# Designing a minibinder against a Streptomyces SUKH-4 immunity protein

The target was a SUKH-4 immunity protein from Streptomyces.

Target sequence: MNGLKFELTYDELVSWFGTENVERSVRADAEALGFSGPTLDFLCSVGIPSTPKAEVGAPSKEASLRAFDEMADEQWTVPEESRNWIVLGNLTATTIALDTVTGTVYGFYEGAENPVPLHADVSSLAYMIYAVKRALPEVAVQSSFDGREAVIQRVQQDIERHDPLPFGEDSEWVASFEEIAMGMWT

Starting minibinder: MELNPKLRRAVARYEFFFPDVEVEQVSDNGVVLRFRQDGHVRVVHVSDEDGKVRYAYGDADSRLR

The predicted pose of the binder on its target:
Amino acid sequence: MNGLKFELTYDELVSWFGTENVERSVRADAEALGFSGPTLDFLCSVGIPSTPKAEVGAPSKEASLRAFDEMADEQWTVPEESRNWIVLGNLTATTIALDTVTGTVYGFYEGAENPVPLHADVSSLAYMIYAVKRALPEVAVQSSFDGREAVIQRVQQDIERHDPLPFGEDSEWVASFEEIAMGMWT
Amino acid sequence: MELNPKLRRAVARYEFFFPDVEVEQVSDNGVVLRFRQDGHVRVVHVSDEDGKVRYAYGDADSRLR
Repeated sequence: MNGLKFELTYDELVSWFGTENVERSVRADAEALGFSGPTLDFLCSVGIPSTPKAEVGAPSKEASLRAFDEMADEQWTVPEESRNWIVLGNLTATTIALDTVTGTVYGFYEGAENPVPLHADVSSLAYMIYAVKRALPEVAVQSSFDGREAVIQRVQQDIERHDPLPFGEDSEWVASFEEIAMGMWT
Repeated sequence: MELNPKLRRAVARYEFFFPDVEVEQVSDNGVVLRFRQDGHVRVVHVSDEDGKVRYAYGDADSRLR
């Protein structure tokens, strides 16, 4: 997929999450939402992993893709530019949405006034979810905090080299990585 | 007492995973979170140092940093 930060296949995702936990978009539906180019191709051919129950590093399984504005009526005031972004799901208490024009993935945190850029594109999001899932068994066999930290730091370095947004100051992933190092999720 | 938005966000994250988490504000810029996980009591110190949120896990395990 030229123009995206990471290469990843549907089969790679399925091997770790199962067919039922990797959602690929129907092309006509995604086009109707405004997706085009590499983002559209990724959504339709690779997909995004999710889980039926909250897990660290994976969004919870939710309804079909929909505009953020449709969800914002409930309790939120959101910036005007974000009203047409497409919700991808929730990463813990953080709503994640995709800007169809730029391809940037944003996080919406309770109590924050502005969305936080979280991934440069949808491939970076999916790759992070995949990489964290693959890392957890290796973390689980470490007997020390330093051992666990070394595993997750390799994941961070691999991703940050191509997309530094997930490791920004307000990122959900920073908290998740620290928790994984301390052994909370294994 | 009111928490700044970054600390409120950290609390919301732990409330999502651990509904029974005990929250104690220890300063304007710090909270202590206590919760049970797999039969263990865990303690997490969250501080906001000039807009940077820091986590310290367990008093006895400060080496985890």

All structures and binding outcomes here were predicted from computer models of the interface, not measured.

## Candidate 1

Changing binder Arg9 to Asn and Arg65 to Trp made no appreciable difference to predicted binding. In helix 1, Arg9 had formed a salt bridge and a backbone hydrogen bond with the target's Asp170. Asn kept only the contact with target Tyr109, which suggests the charge pair was dispensable. Position 65 had no lasting target contact in either form. The starting design remained the template, the best design so far and the basis for further changes.

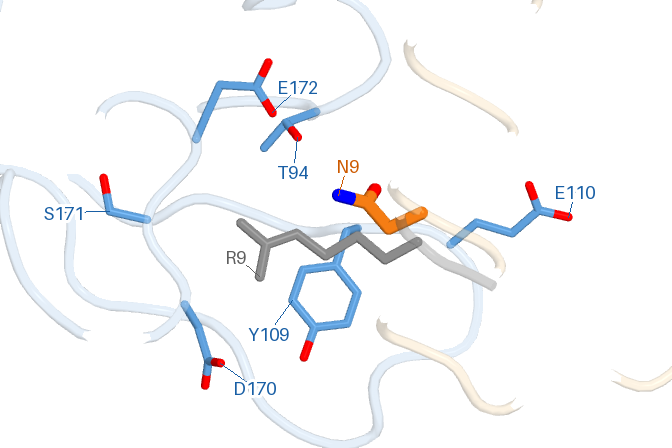
Arg9 to Asn near target Tyr109 and Asp170, with the old side chain gray, the new one orange and target residues blue. In every panel, a dashed line is a polar contact in that particular model; the text goes by what most predictions agree on, which may be fewer bonds.

## Candidate 2

In terms of predicted binding, Arg9 to His, Phe17 to Leu and Lys52 to Arg together improved on the template. His9 gave up target Asp170 but lay against Ala93 and Tyr109 and hydrogen-bonded to Thr94, as suits a small polar ring. Leu17 preserved the contacts with target Thr92 and Trp185. In strand 4, Arg52 turned a glancing approach to target Glu169 into a salt bridge. The credit could not be divided, and all three changes were carried forward.

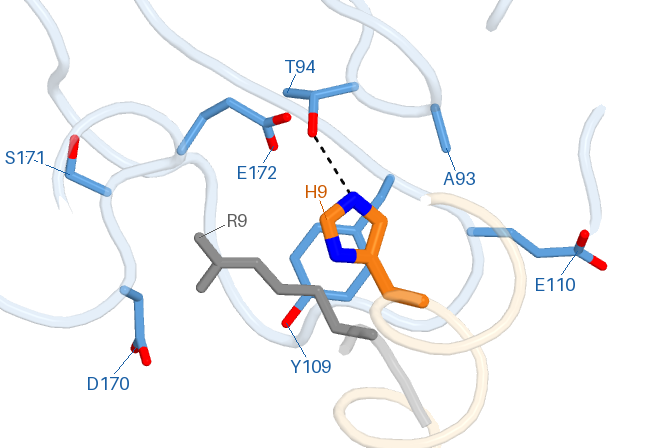
Arg9 to His, with target Ala93, Thr94, Tyr109 and Asp170.

## Candidate 3

With His9 to Tyr, the binder was expected to bind less well. Tyr hydrogen-bonded to target Thr94 and Glu172 and still met Tyr109, but lost Ala93. Elsewhere, binder Pro5, Arg42 and Arg52 lost contacts while Lys6 and Arg13 gained some. The larger ring may have nudged the binder out of its best seating. His9 stayed.

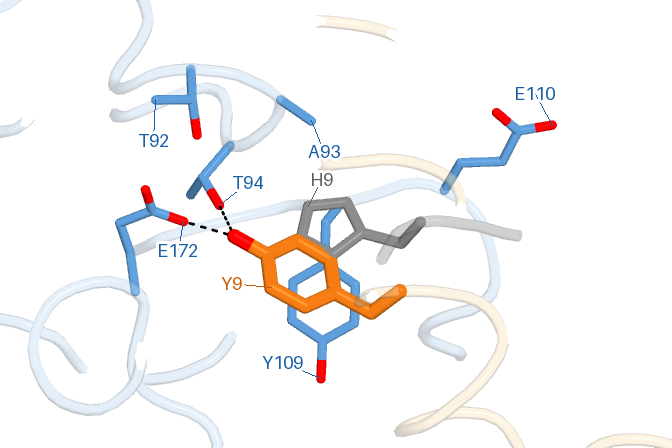
His9 to Tyr among target Ala93, Thr94, Tyr109 and Glu172.

## Candidate 4

The variant with Pro5 to Ile and Gly51 to Ala ranked level with the template for predicted binding. Ile5 rested against target Gly111 as Pro had, while loop residue 51 lost its faint contact with target Glu169 and Asp170. The binder shifted, gaining contacts through Arg13 and Tyr14 but losing others through Phe18, Phe35 and Arg52. These perhaps cancelled, and neither change was kept.

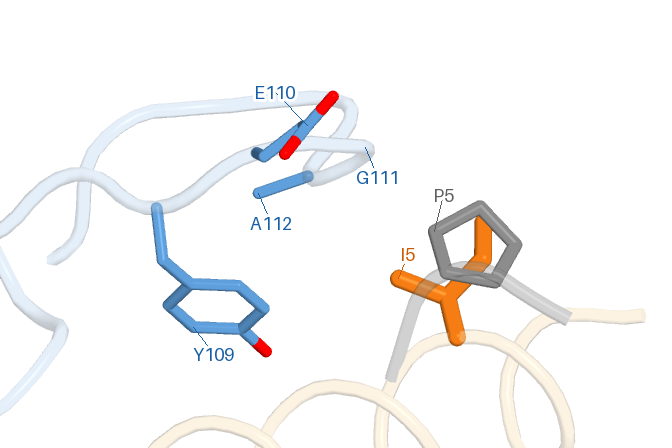
Pro5 to Ile beside target Gly111.

## Candidate 5

For Lys6 to Tyr, Arg13 to Tyr and Tyr14 to Pro, the prediction was a large loss of affinity. The binder could no longer be placed reliably. In the template, Lys6 paired with target Asp170, Arg13 with Glu172 and Glu179, and Tyr14 contacted Glu179 and Met184. Removing positive charge opposite this acidic surface could have been responsible, as could putting proline within helix 1. The set was discarded.

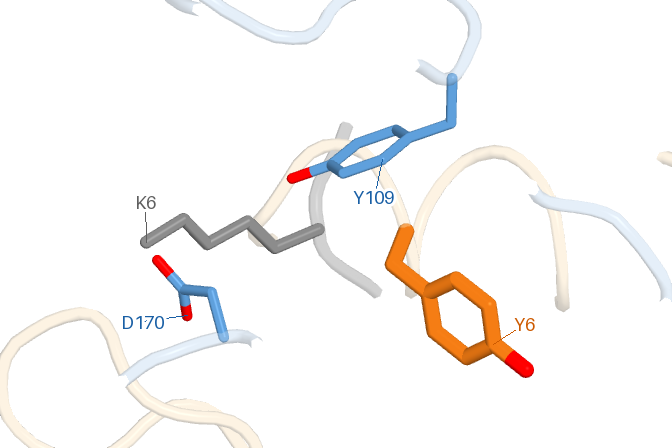
Lys6 to Tyr near target Tyr109 and Asp170, with the variant laid onto the earlier design's pose.

## Candidate 6

Following Tyr14 to Phe and Ala56 to Glu, the modelled complex showed improved binding. Without its hydroxyl, residue 14 lost the hydrogen bond to target Glu179 but still lay against Met184, a natural partner for a nonpolar ring. Position 56, in strand 4, made no persistent target contact before or after. Binder Arg13 gained target Ala175 and Gln37 bonded to the Gly183 backbone, while Leu17 and Phe35 lost contacts. This exchange did not clearly explain the gain. Both changes entered the template.

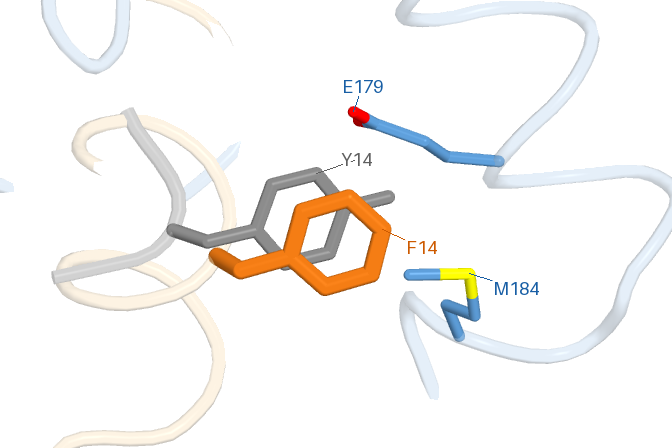
Tyr14 to Phe, with target Glu179 and Met184.

## Candidate 7

Arg13 to Met was a severe predicted regression, leaving no credible placement on the target. Arg13 had bridged target Glu172 and Glu179, hydrogen-bonded to Ser176, and lain against Thr92 and Ala175. Met is similarly long and flexible but uncharged, so the guanidinium group was probably what anchored the binder to this acidic helix. Arg13 was retained.

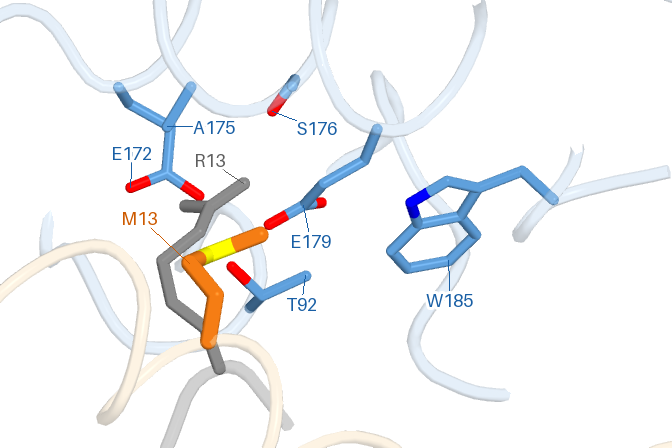
Arg13 to Met facing target Glu172, Ser176 and Glu179.

## Candidate 8

In predicted binding, Arg42 to Met was a long step backward. From strand 3, Arg42 had hydrogen-bonded to the backbone of target Met182. Met cannot donate such a bond and found no stable contact. Binder Gln37 also switched from the backbone of target Gly183 to that of Met184, and Leu17 regained contacts. The arginine likely helped secure the binder's sheet at the end of the target helix, and it stayed.

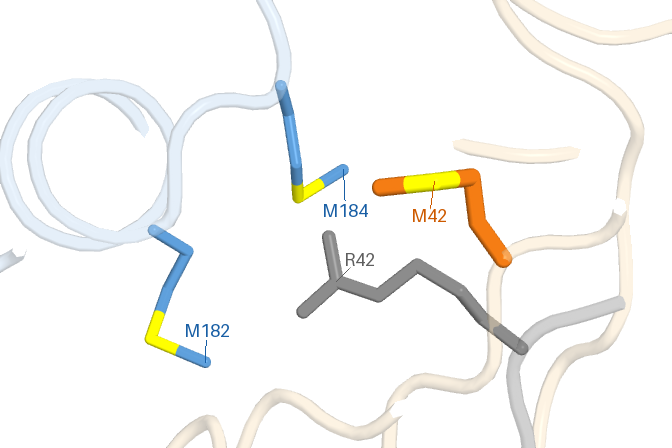
Arg42 to Met near target Met182 and Met184.

## Candidate 9

With Phe16 to Ile and Arg42 to Val, the binder came out with weaker predicted binding. In helix 1, Phe16 had covered target Ala54, Glu55, Val56 and Thr92, whereas the smaller Ile reached only Thr92 and Ala93. Val42 lost the bond to target Met182. Either loss could have mattered, though the contacts did not explain why this pair cost less than Met42 alone. Neither was adopted.

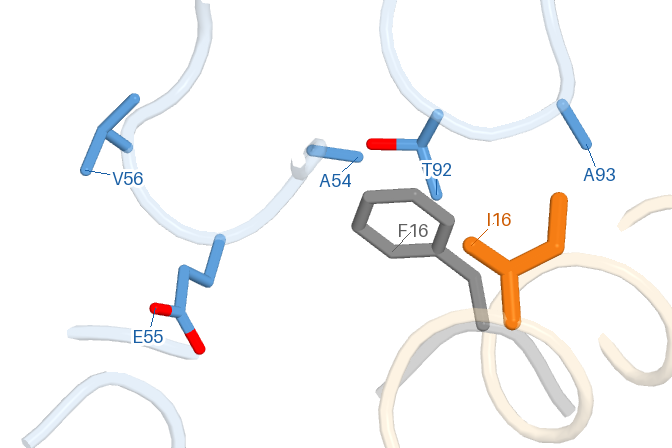
Phe16 to Ile, with target Ala54, Glu55, Val56, Thr92 and Ala93.

## Candidate 10

Against the template, the variant with Lys6 to Val, His9 to Val and Phe14 to His ranked far lower for predicted binding. No dependable complex emerged. Lys6 had only grazed the target, but Val9 could not reproduce the hydrogen bond to target Thr94, and His14 offered a more polar ring to target Met184. Valine also tends to destabilize helices. No single cause could be isolated, and the template stood.

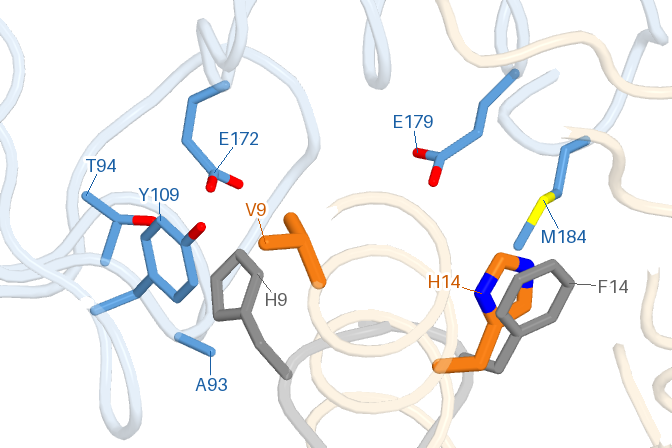
His9 to Val and Phe14 to His, with target Thr94, Tyr109 and Met184.

## Candidate 11

For Gln37 to Glu, the computed result was a steep drop in affinity. In strand 2, Gln37 had hydrogen-bonded to the backbone of target Gly183, while Glu merely brushed Gly183 and Met184. The two side chains have nearly the same shape, so the likely causes were the missing amide donor and a negative charge facing an acidic target. Gln37 stayed.

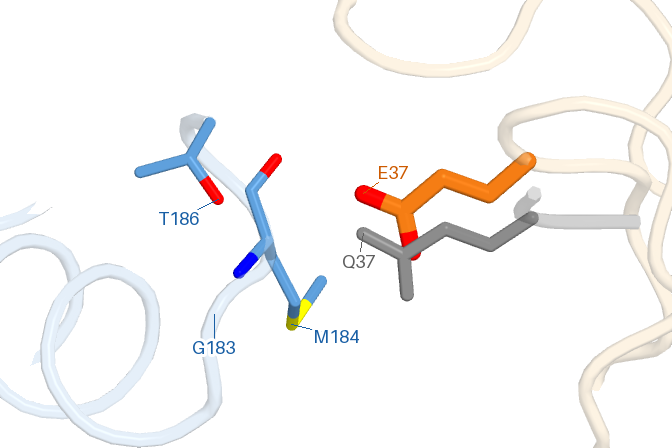
Gln37 to Glu beside target Gly183 and Met184.

## Candidate 12

After Gln37 to Ile and Arg42 to Trp, the complex showed impaired binding in the model. Ile37 settled against target Met184 and Trp42 against Met182, and binder Phe35 regained Met184. Both positions had lost their hydrogen bonds to the target backbone, however, and nonpolar contact apparently compensated only in part. The pair was dropped.

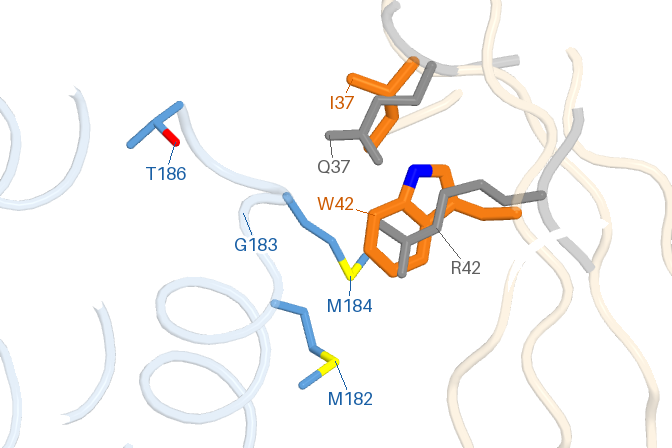
Arg42 to Trp and Gln37 to Ile, with target Met182, Gly183 and Met184.

## Candidate 13

Arg13 to Ser with Gln37 to Ser fell far behind the template in predicted binding. Ser13 hydrogen-bonded to target Thr92 but lost Glu172, Ala175, Ser176 and Glu179. Ser37 still found the target backbone, now at Met184. Given the Met13 result, losing the arginine was a plausible main cause, although Ser37 may have contributed. Neither change was kept.

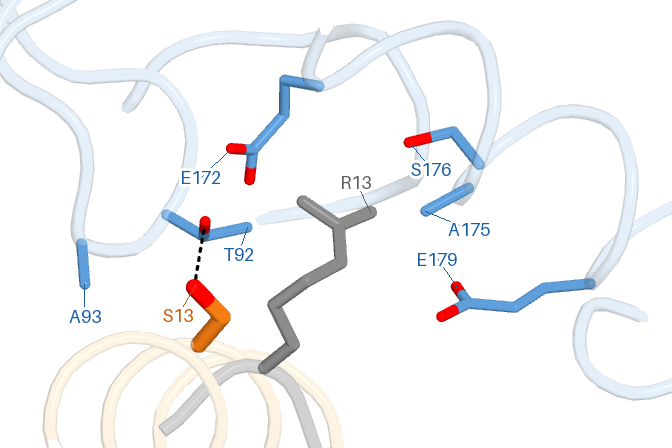
Arg13 to Ser, with target Thr92, Glu172, Ser176 and Glu179.

## Candidate 14

Pro5 to Arg was a major setback for predicted binding, and the binder's position became uncertain. Pro5 had sat against target Gly111, near the start of helix 1. Since Ile had been tolerated in candidate 4, proline itself seemed inessential. More likely, a long, charged side chain fitted poorly against this loop. Pro5 remained.

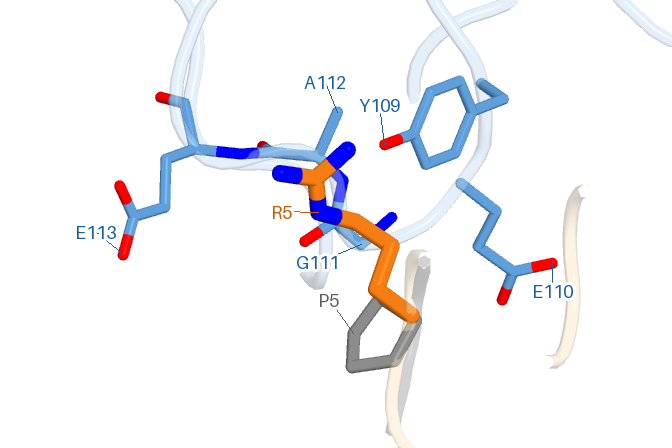
Pro5 to Arg near target Glu110, Gly111 and Glu113, with the variant laid onto the earlier design's pose.

## Candidate 15

With Tyr55 to Lys, the binder was expected to bind better. Tyr55, in strand 4, had touched the target in the starting design but no longer did so consistently. Lys formed a salt bridge with target Glu178, and binder Gln37 added a hydrogen bond to the Met182 backbone. Giving an exposed carboxylate a positive partner probably explained the gain, and Lys55 joined the template.

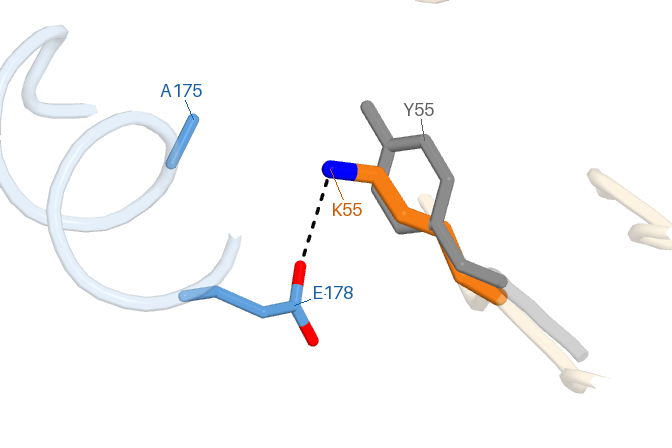
Tyr55 to Lys, with target Ala175 and Glu178.

## Candidate 16

The Ala12 to Asn variant ranked about equal to the template for predicted binding. Both side chains only skimmed target Ala93 from helix 1, and a new contact between binder His9 and target Thr94 brought no evident benefit. The position seemed peripheral, and Ala12 stayed.

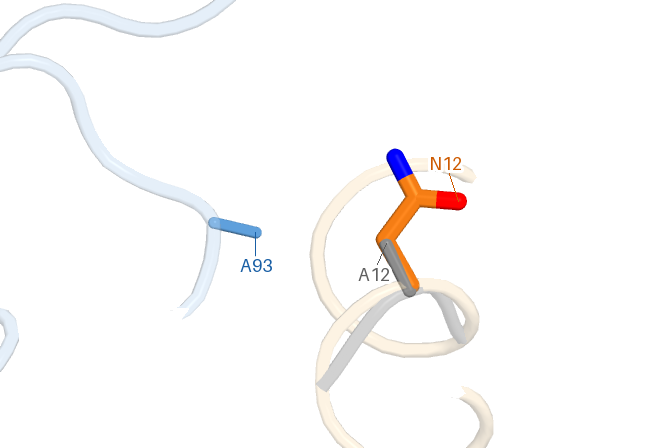
Ala12 to Asn beside target Ala93.

## The final design

Candidate 15 was the best overall, with a confidently modelled interface and far better predicted binding than the start. It carried Arg9 to His, Tyr14 to Phe, Phe17 to Leu, Lys52 to Arg, Tyr55 to Lys and Ala56 to Glu.

Final sequence: MELNPKLRHAVARFEFLFPDVEVEQVSDNGVVLRFRQDGHVRVVHVSDEDGRVRKEYGDADSRLR

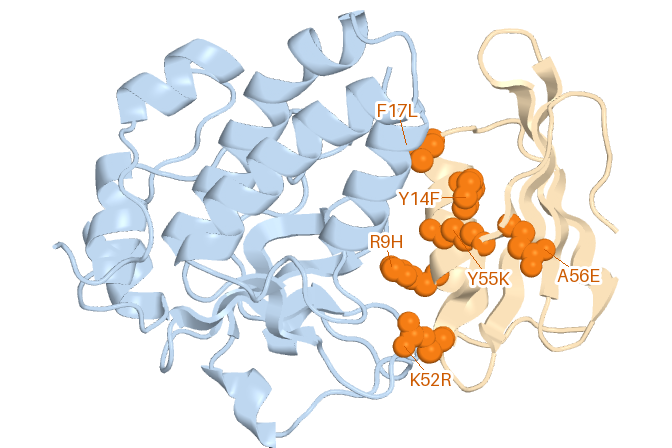
The final complex, with the target pale blue, the binder pale orange and side chains that differ from the start as orange spheres.

## What this target wants from a binder

The predictions favored well-placed positive charge against the target's acidic helix: binder Arg13 between target Glu172 and Glu179, and Lys55 opposite Glu178. They also favored hydrogen-bond donors facing the target backbone around Met182 and Gly183. Binder Gln37 served there, and every variant replacing Arg42 fared worse, although its bond was not a steady feature of the final model.

Around these, the favored design placed binder Phe14, Phe18, Phe35 and Tyr57 against target Met184, Phe16 and Leu17 by target Val56, and a compact His9 at target Ala93, Thr94 and Tyr109. Several of these were never tested alone.

The models argued against uncharged residues at binder position 13, an acid at 37, nonpolar replacements at 42 and Tyr at 9. Even positive charge had to suit its site, since Arg at position 5, where nonpolar Pro or Ile fitted, was strongly disfavored.